# A nanobody against an Escherichia DnaB-like helicase N-terminal domain-containing protein

Target sequence: MAEVSVLCAYEAEQAVLGGLMLENERWDEVVLILNPDDFYVAPHRAIFRAMSELAVNGQPLDLITLSEHLEHQGRLDVLGGFAYLAELSKNTPSAANIMAYAGIVVEKSVLRQLQATGNTLIADVAAPNATSRDVLDTAERRLFVLAQNRTLRERTEASLSSALDTVLQQLESVL

Starting nanobody, numbered sequentially along the chain: DVQLVESGGGLVQPGGSLRLSCAASESISDDDDMAWYRQGPGEQRELVAVIWDGVPPGYADSVKGRFTISRDNAKNMVYLLMSNLRPEDTAVYYCNRWEGEPWGQGTQVTVSS

Backbone model:
Amino acid sequence: MAEVSVLCAYEAEQAVLGGLMLENERWDEVVLILNPDDFYVAPHRAIFRAMSELAVNGQPLDLITLSEHLEHQGRLDVLGGFAYLAELSKNTPSAANIMAYAGIVVEKSVLRQLQATGNTLIADVAAPNATSRDVLDTAERRLFVLAQNRTLRERTEASLSSALDTVLQQLESVL
Amino acid sequence: DVQLVESGGGLVQPGGSLRLSCAASESISDDDDMAWYRQGPGEQRELVAVIWDGVPPGYADSVKGRFTISRDNAKNMVYLLMSNLRPEDTAVYYCNRWEGEPWGQGTQVTVSS
Repeated sequence: MAEVSVLCAYEAEQAVLGGLMLENERWDEVVLILNPDDFYVAPHRAIFRAMSELAVNGQPLDLITLSEHLEHQGRLDVLGGFAYLAELSKNTPSAANIMAYAGIVVEKSVLRQLQATGNTLIADVAAPNATSRDVLDTAERRLFVLAQNRTLRERTEASLSSALDTVLQQLESVL
Repeated sequence: DVQLVESGGGLVQPGGSLRLSCAASESISDDDDMAWYRQGPGEQRELVAVIWDGVPPGYADSVKGRFTISRDNAKNMVYLLMSNLRPEDTAVYYCNRWEGEPWGQGTQVTVSS
């Protein structure tokens, strides 16, 4: 219980979801670095997936549209109902820092995956017939995957920022 | 093929209780969110309860306070404790992963008034 809650950014997760409901256009930036599985809180994962479904269909992510989407699917009640979605929107005053919050969610997600890898390593060492070769190979593979995924997210975010800077510089030079 | 085996259904009087069980033929991960659904006569399958990892379970409004979902990951079991049953709870009950496959045969619950 306690060690899992330390690796959860509950308020940051709420701020991302609330911010997306307030400023739907921020979806395009958030989805580049954040996947549903990065959310620790399972209802938050389901809400983010529902937002993805709406976004793919060109629909808004506001409180009313999101809640009707979930209700039509029969999922709204089990996710906390309209009241919880309203709470998310109400408790998020602005989407200005949404990317910073998304980064916190990602960071906690990576730390949870590292902790799981460590726990698996401890279990693999203790397993019957464990060999150092097999345990090392498995641990290296798991860590390589985690490192590769983090690098891809960092490159994607930097590429977007760099592209925006380039466009702004090009506009300035034409003037 | 992965199977989900529901059991524990039966005929009960209004106000009675039943505990439904769901056994998976393969291991279910601690990360898997599990759900109970039901389908009444002439109705579409509807979501009844979901057991989430790390947060309190969710319930349909129609069963809140009467049904309790639980799990035993060591045994790959999910349960639905149904109390204060009503005739409208009459349905075939299914378990599944949240938004998942496969579907079992279900277990019939009949609440006769």

Every structure and binding outcome described here comes from computational prediction, and none has been measured.

## CDR2 and CDR3 near target P43 and V78

The first design carries V55I in the binder's CDR2. Predicted affinity is severely compromised relative to the starting nanobody, which remains the incumbent. Binder V55 rests against target P43, whereas the isoleucine variant cannot be placed reliably on the target. The contacts do not explain why one extra methylene costs so much.

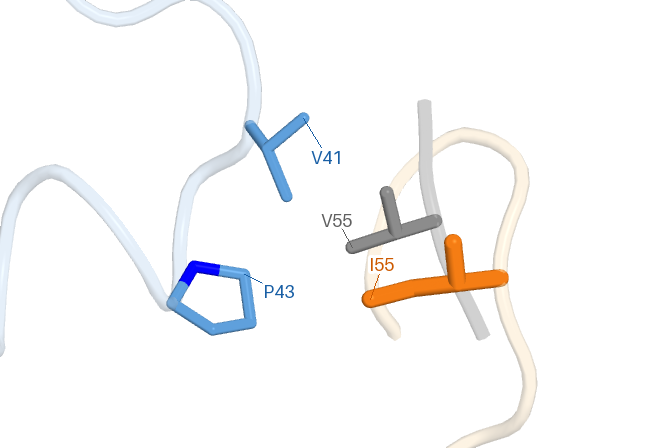
V55I beside target V41 and P43, with the old side chain in gray, the new one in orange and target residues in blue. Dashes in these pictures mark polar contacts in a single prediction; only those that persist from model to model count as bonds in the text.

The W98E variant, mutated in CDR3, is predicted to engage the target less strongly than the incumbent does. Binder W98 lies against target R75 and V78. Glutamate stays against R75 and forms a salt bridge with it, but leaves V78, and binder W52 loses its hydrogen bond to the V78 backbone. The charge pair apparently cannot replace the broad indole surface, so tryptophan stays.

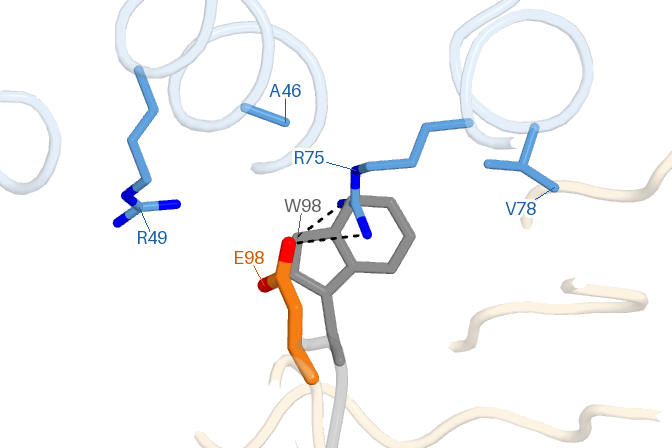
W98E with target A46, R49, R75 and V78.

Y59H, in CDR2, is expected to bind far more weakly than the incumbent and is dropped. Binder Y59 only grazes target D77 and V78, and with histidine no dependable complex emerges. The tyrosine may support the nanobody's own structure, since such light contact hardly accounts for the loss.

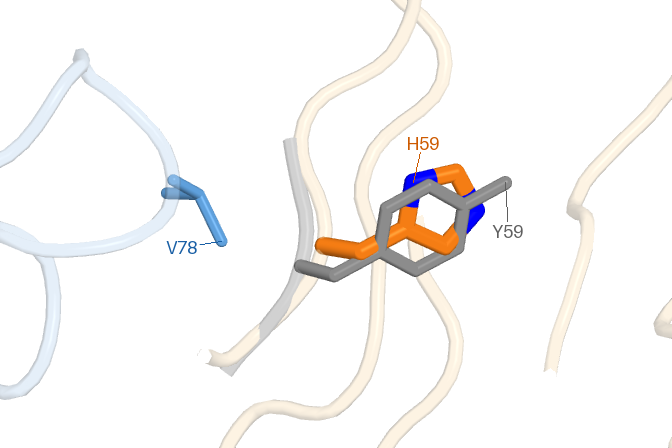
Y59H with target V78.

The model suggests that V55D/G58E leaves affinity much lower than before. In the incumbent, binder V55 meets target P43 and binder G58 brushes target V78; the variant has no trustworthy placement. Carboxylates are plausibly a poor match for these nonpolar partners, especially with the acidic target D77 nearby, but this design cannot separate the mutations. Neither is kept.

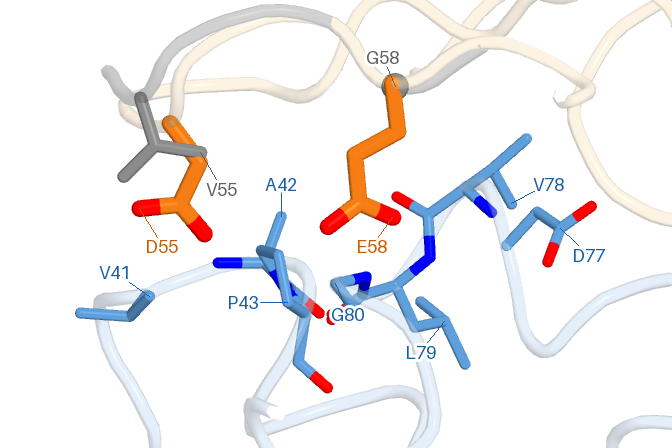
V55D/G58E laid onto the earlier design's pose, with target V41, A42, P43, D77, V78, L79 and G80.

For W98G, predicted affinity is badly compromised. Glycine removes the side chain that covers target R75 and V78, and the model no longer settles on a binding mode. Together with W98E, this suggests that binder position 98 needs substantial surface to lay against the target. The incumbent is unchanged.

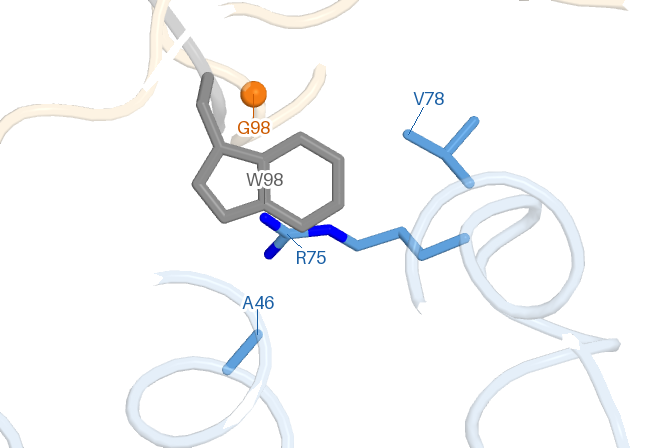
W98G with target A46, R75 and V78.

The V50A variant, mutated in CDR2, engages the target more strongly than the incumbent in the prediction. Binder V50 presses against target V78, while alanine only just reaches it, and the hydrogen bond from binder W52 to the V78 backbone disappears. The lost contacts do not explain a gain, though a smaller side chain may let the surfaces settle together more comfortably. V50A becomes the incumbent.

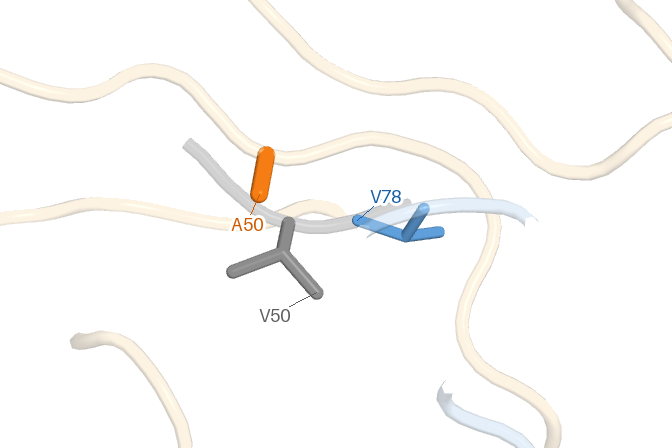
V50A with target V78.

## CDR1 and CDR2 around target Y40, R45 and V78

Against this incumbent, D33A in CDR1 is predicted to bind much more weakly. Binder D33 forms a salt bridge with target R45, which alanine cannot do, and the variant's position on the target becomes uncertain. A polar group opposite the arginine seems to matter at this stage, so aspartate is retained.

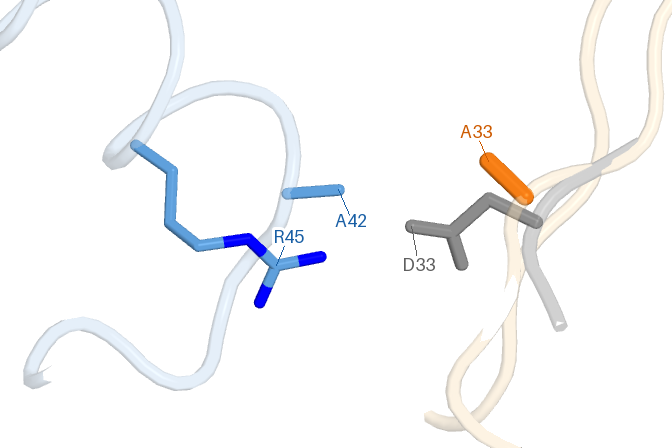
D33A laid onto the earlier design's pose, with target A42 and R45.

The model puts affinity higher than before for S29T/G54L. Binder position 29, in CDR1, has no consistent target contact as either serine or threonine. In CDR2, G54 merely skims target Y40, whereas leucine nestles against V6, C8 and Y40, all in target loops. Binder D33, D53 and V55 also gain contact with target A42, Y40 and Y10, respectively.

Leucine covering a largely nonpolar patch is the likelier source of the gain, although neither mutation is tested alone. Both join V50A in the new incumbent.

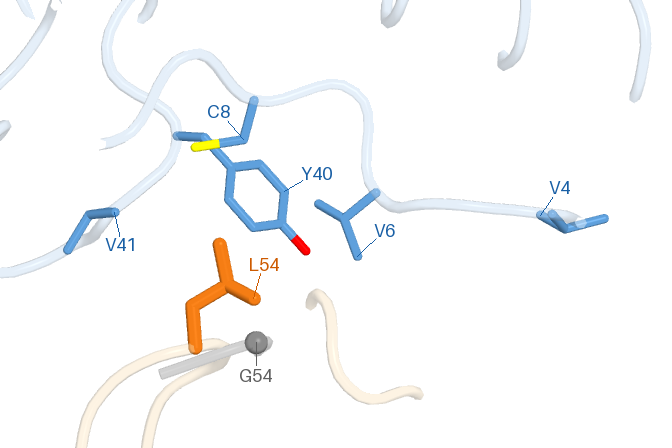
G54L with target V4, V6, C8, Y40 and V41.

With G58M, computed affinity falls steeply. Binder G58 makes only glancing contact with target V78, and methionine yields no reliable complex. Both designs that replace this glycine fare badly, perhaps because there is little room or because the backbone needs glycine's flexibility. G58 stays.

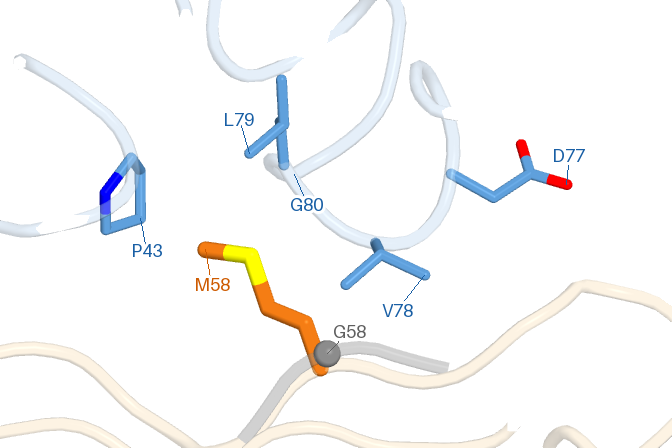
G58M with target P43, D77, V78, L79 and G80.

The A50V/L54M variant is expected to hold the target less strongly than the incumbent does. Valine restores close contact with target V78, while methionine keeps target C8 and Y40 but gives up the V6 contact that leucine makes. Binder W52 regains its hydrogen bond to the V78 backbone, binder W98 gains contact with target R75 and V78, and binder D33 loses target A42. The recovered contacts bring no net benefit, and this design alone cannot assign the loss to either mutation. Both are discarded.

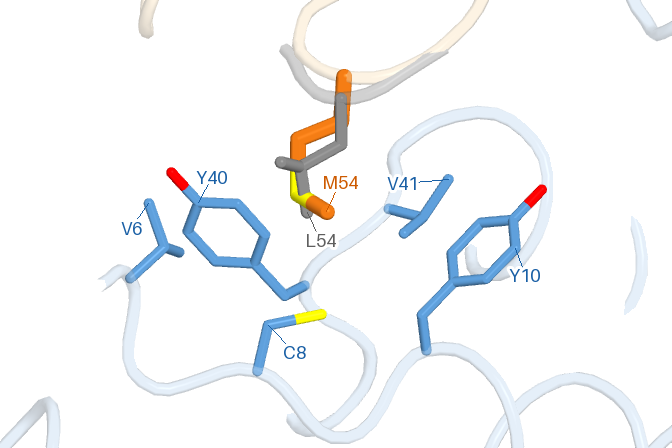
L54M with target V6, C8, Y10, Y40 and V41.

D33S and the incumbent are predicted to bind about equally. Binder D33 lies against target A42 and pairs with R45; serine loses the salt bridge and only brushes A42. The bridge is therefore dispensable in this background, despite the earlier D33A result. Serine's hydroxyl may suit the polar surroundings better than alanine's methyl, or the contacts gained with S29T/G54L may cushion the loss. The incumbent keeps D33.

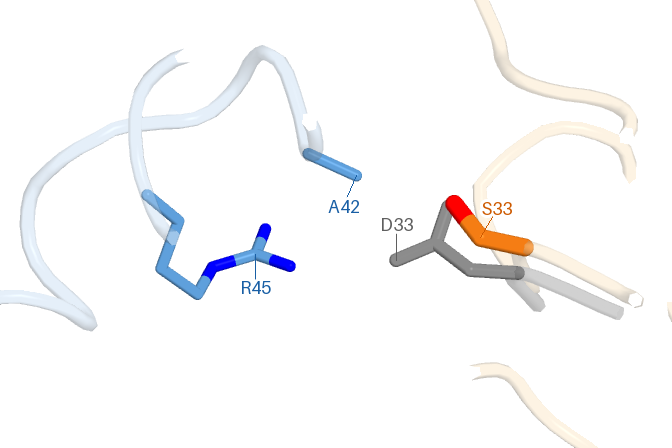
D33S with target A42 and R45.

The model suggests that A50V alone leaves affinity far lower than before. Valine again sits closely against target V78 and binder W52 recovers its hydrogen bond, but binder D33 loses target A42 and binder E99 loses a salt bridge with target R49. The larger side chain may shift the nanobody at the expense of contacts elsewhere. This reversion could account for the A50V/L54M loss, so that result is no evidence against methionine at 54. A50 stays.

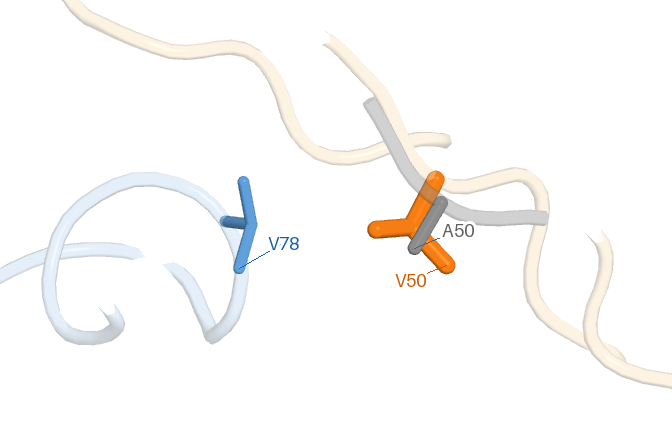
A50V with target V78.

## CDR2 across the target's nonpolar surface

For L54I, predicted affinity is essentially unaltered. Like leucine, isoleucine at binder position 54 covers target V6, C8 and Y40, and it also reaches V41. The patch seems to accept either branched hydrophobic shape, with no evident reward for the added contact. Leucine is retained.

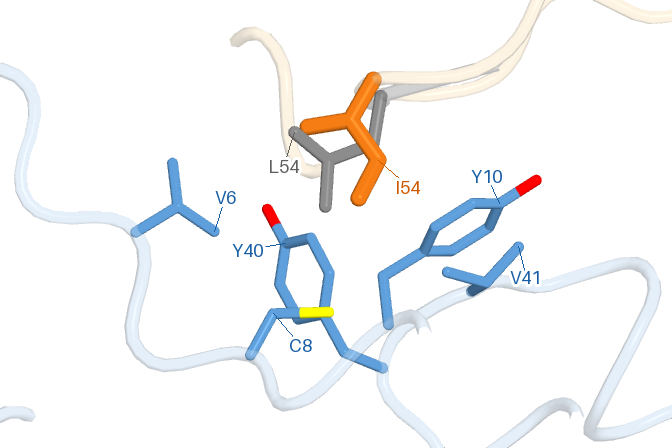
L54I with target V6, C8, Y10, Y40 and V41.

The A50F variant engages the target far less strongly than the incumbent, according to the model. Binder A50 lightly touches target V78, and with phenylalanine no credible bound arrangement is found. Alanine outperforms both valine and phenylalanine here, which points to limited space, and it remains in place.

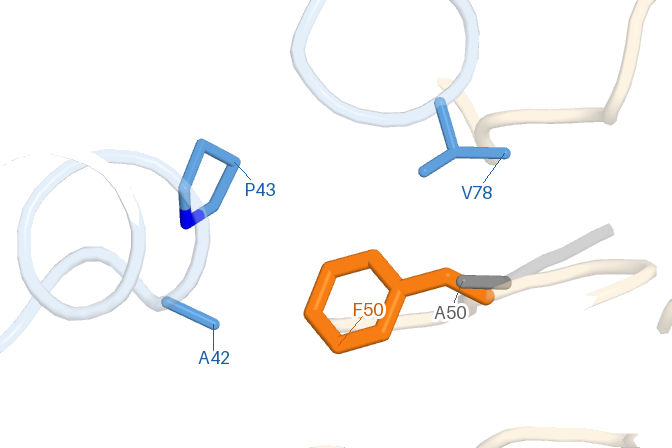
A50F with target A42, P43 and V78.

Set against the incumbent, D53N is expected to bind about the same. Aspartate and asparagine at binder position 53 both lie against target Y40 and hydrogen-bond to it. Shape and hydrogen bonding thus appear to matter more than the negative charge. D53 is kept.

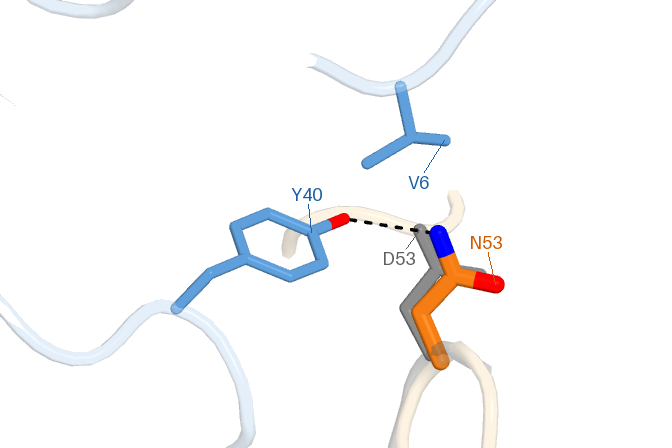
D53N with target V6 and Y40.

The model places affinity higher than before for V55F. Binder V55 contacts target Y10, V41 and P43. Phenylalanine gives up Y10, keeps V41 and P43, and extends to L79, G80 and Y84. Binder W98 gains contact with target R75, while binder D61 no longer lies closely against target D77.

The flat ring probably helps by spanning nonpolar surface that valine cannot reach. V55I shows that added hydrophobic bulk is not always enough, although it was tested before the mutations at 29, 50 and 54. V55F joins the incumbent.

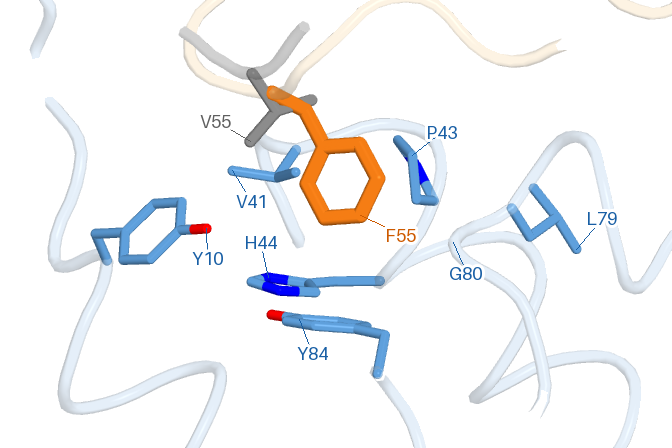
V55F with target Y10, V41, P43, H44, L79, G80 and Y84.

## The resulting complex

The best design carries S29T/V50A/G54L/V55F. It is predicted to bind far better than the starting nanobody, and its interface is modelled with confidence.

Final sequence: DVQLVESGGGLVQPGGSLRLSCAASESITDDDDMAWYRQGPGEQRELVAAIWDLFPPGYADSVKGRFTISRDNAKNMVYLLMSNLRPEDTAVYYCNRWEGEPWGQGTQVTVSS

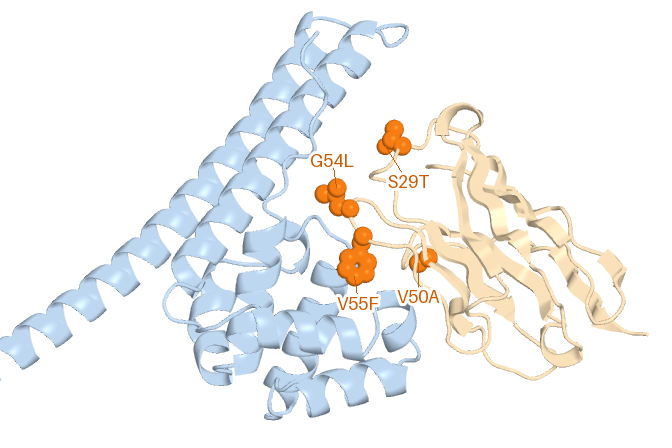
The whole final complex, with the target in pale blue, the binder in pale orange and side chains that differ from the start as orange spheres.

## What this target wants from a binder

The predictions favor a hydrophobic CDR2 spread across the target's nonpolar surface. Binder W52, never varied, covers target A42, P43, V78 and L79. Position 54 suits leucine or isoleucine, against the target's V6, C8 and Y40 patch, and position 55 does best with phenylalanine reaching from P43 to Y84. Beside them, binder position 53 can hydrogen-bond to target Y40 with either aspartate or asparagine.

Around this core, the predictions favor tryptophan at binder position 98, which ends up against target R75 and L79, and aspartate or serine at 33 near target R45. Several untested binder residues complete the interface: E99 forms salt bridges with target R49 and R75, D31 rests on Y40, and framework L47 meets R75 and V78. Framework D61 makes a backbone hydrogen bond to target D77, despite their like charges.

Near target V78, the predictions favor restraint, with alanine at binder position 50, glycine at 58 and tyrosine retained at 59. They argue against larger side chains at 50 or 58, glycine or glutamate at 98 and, at least in the early backgrounds, isoleucine at 55 or alanine at 33. An added hydrogen bond or salt bridge does not by itself raise predicted affinity, so each is best judged alongside the contacts lost with it.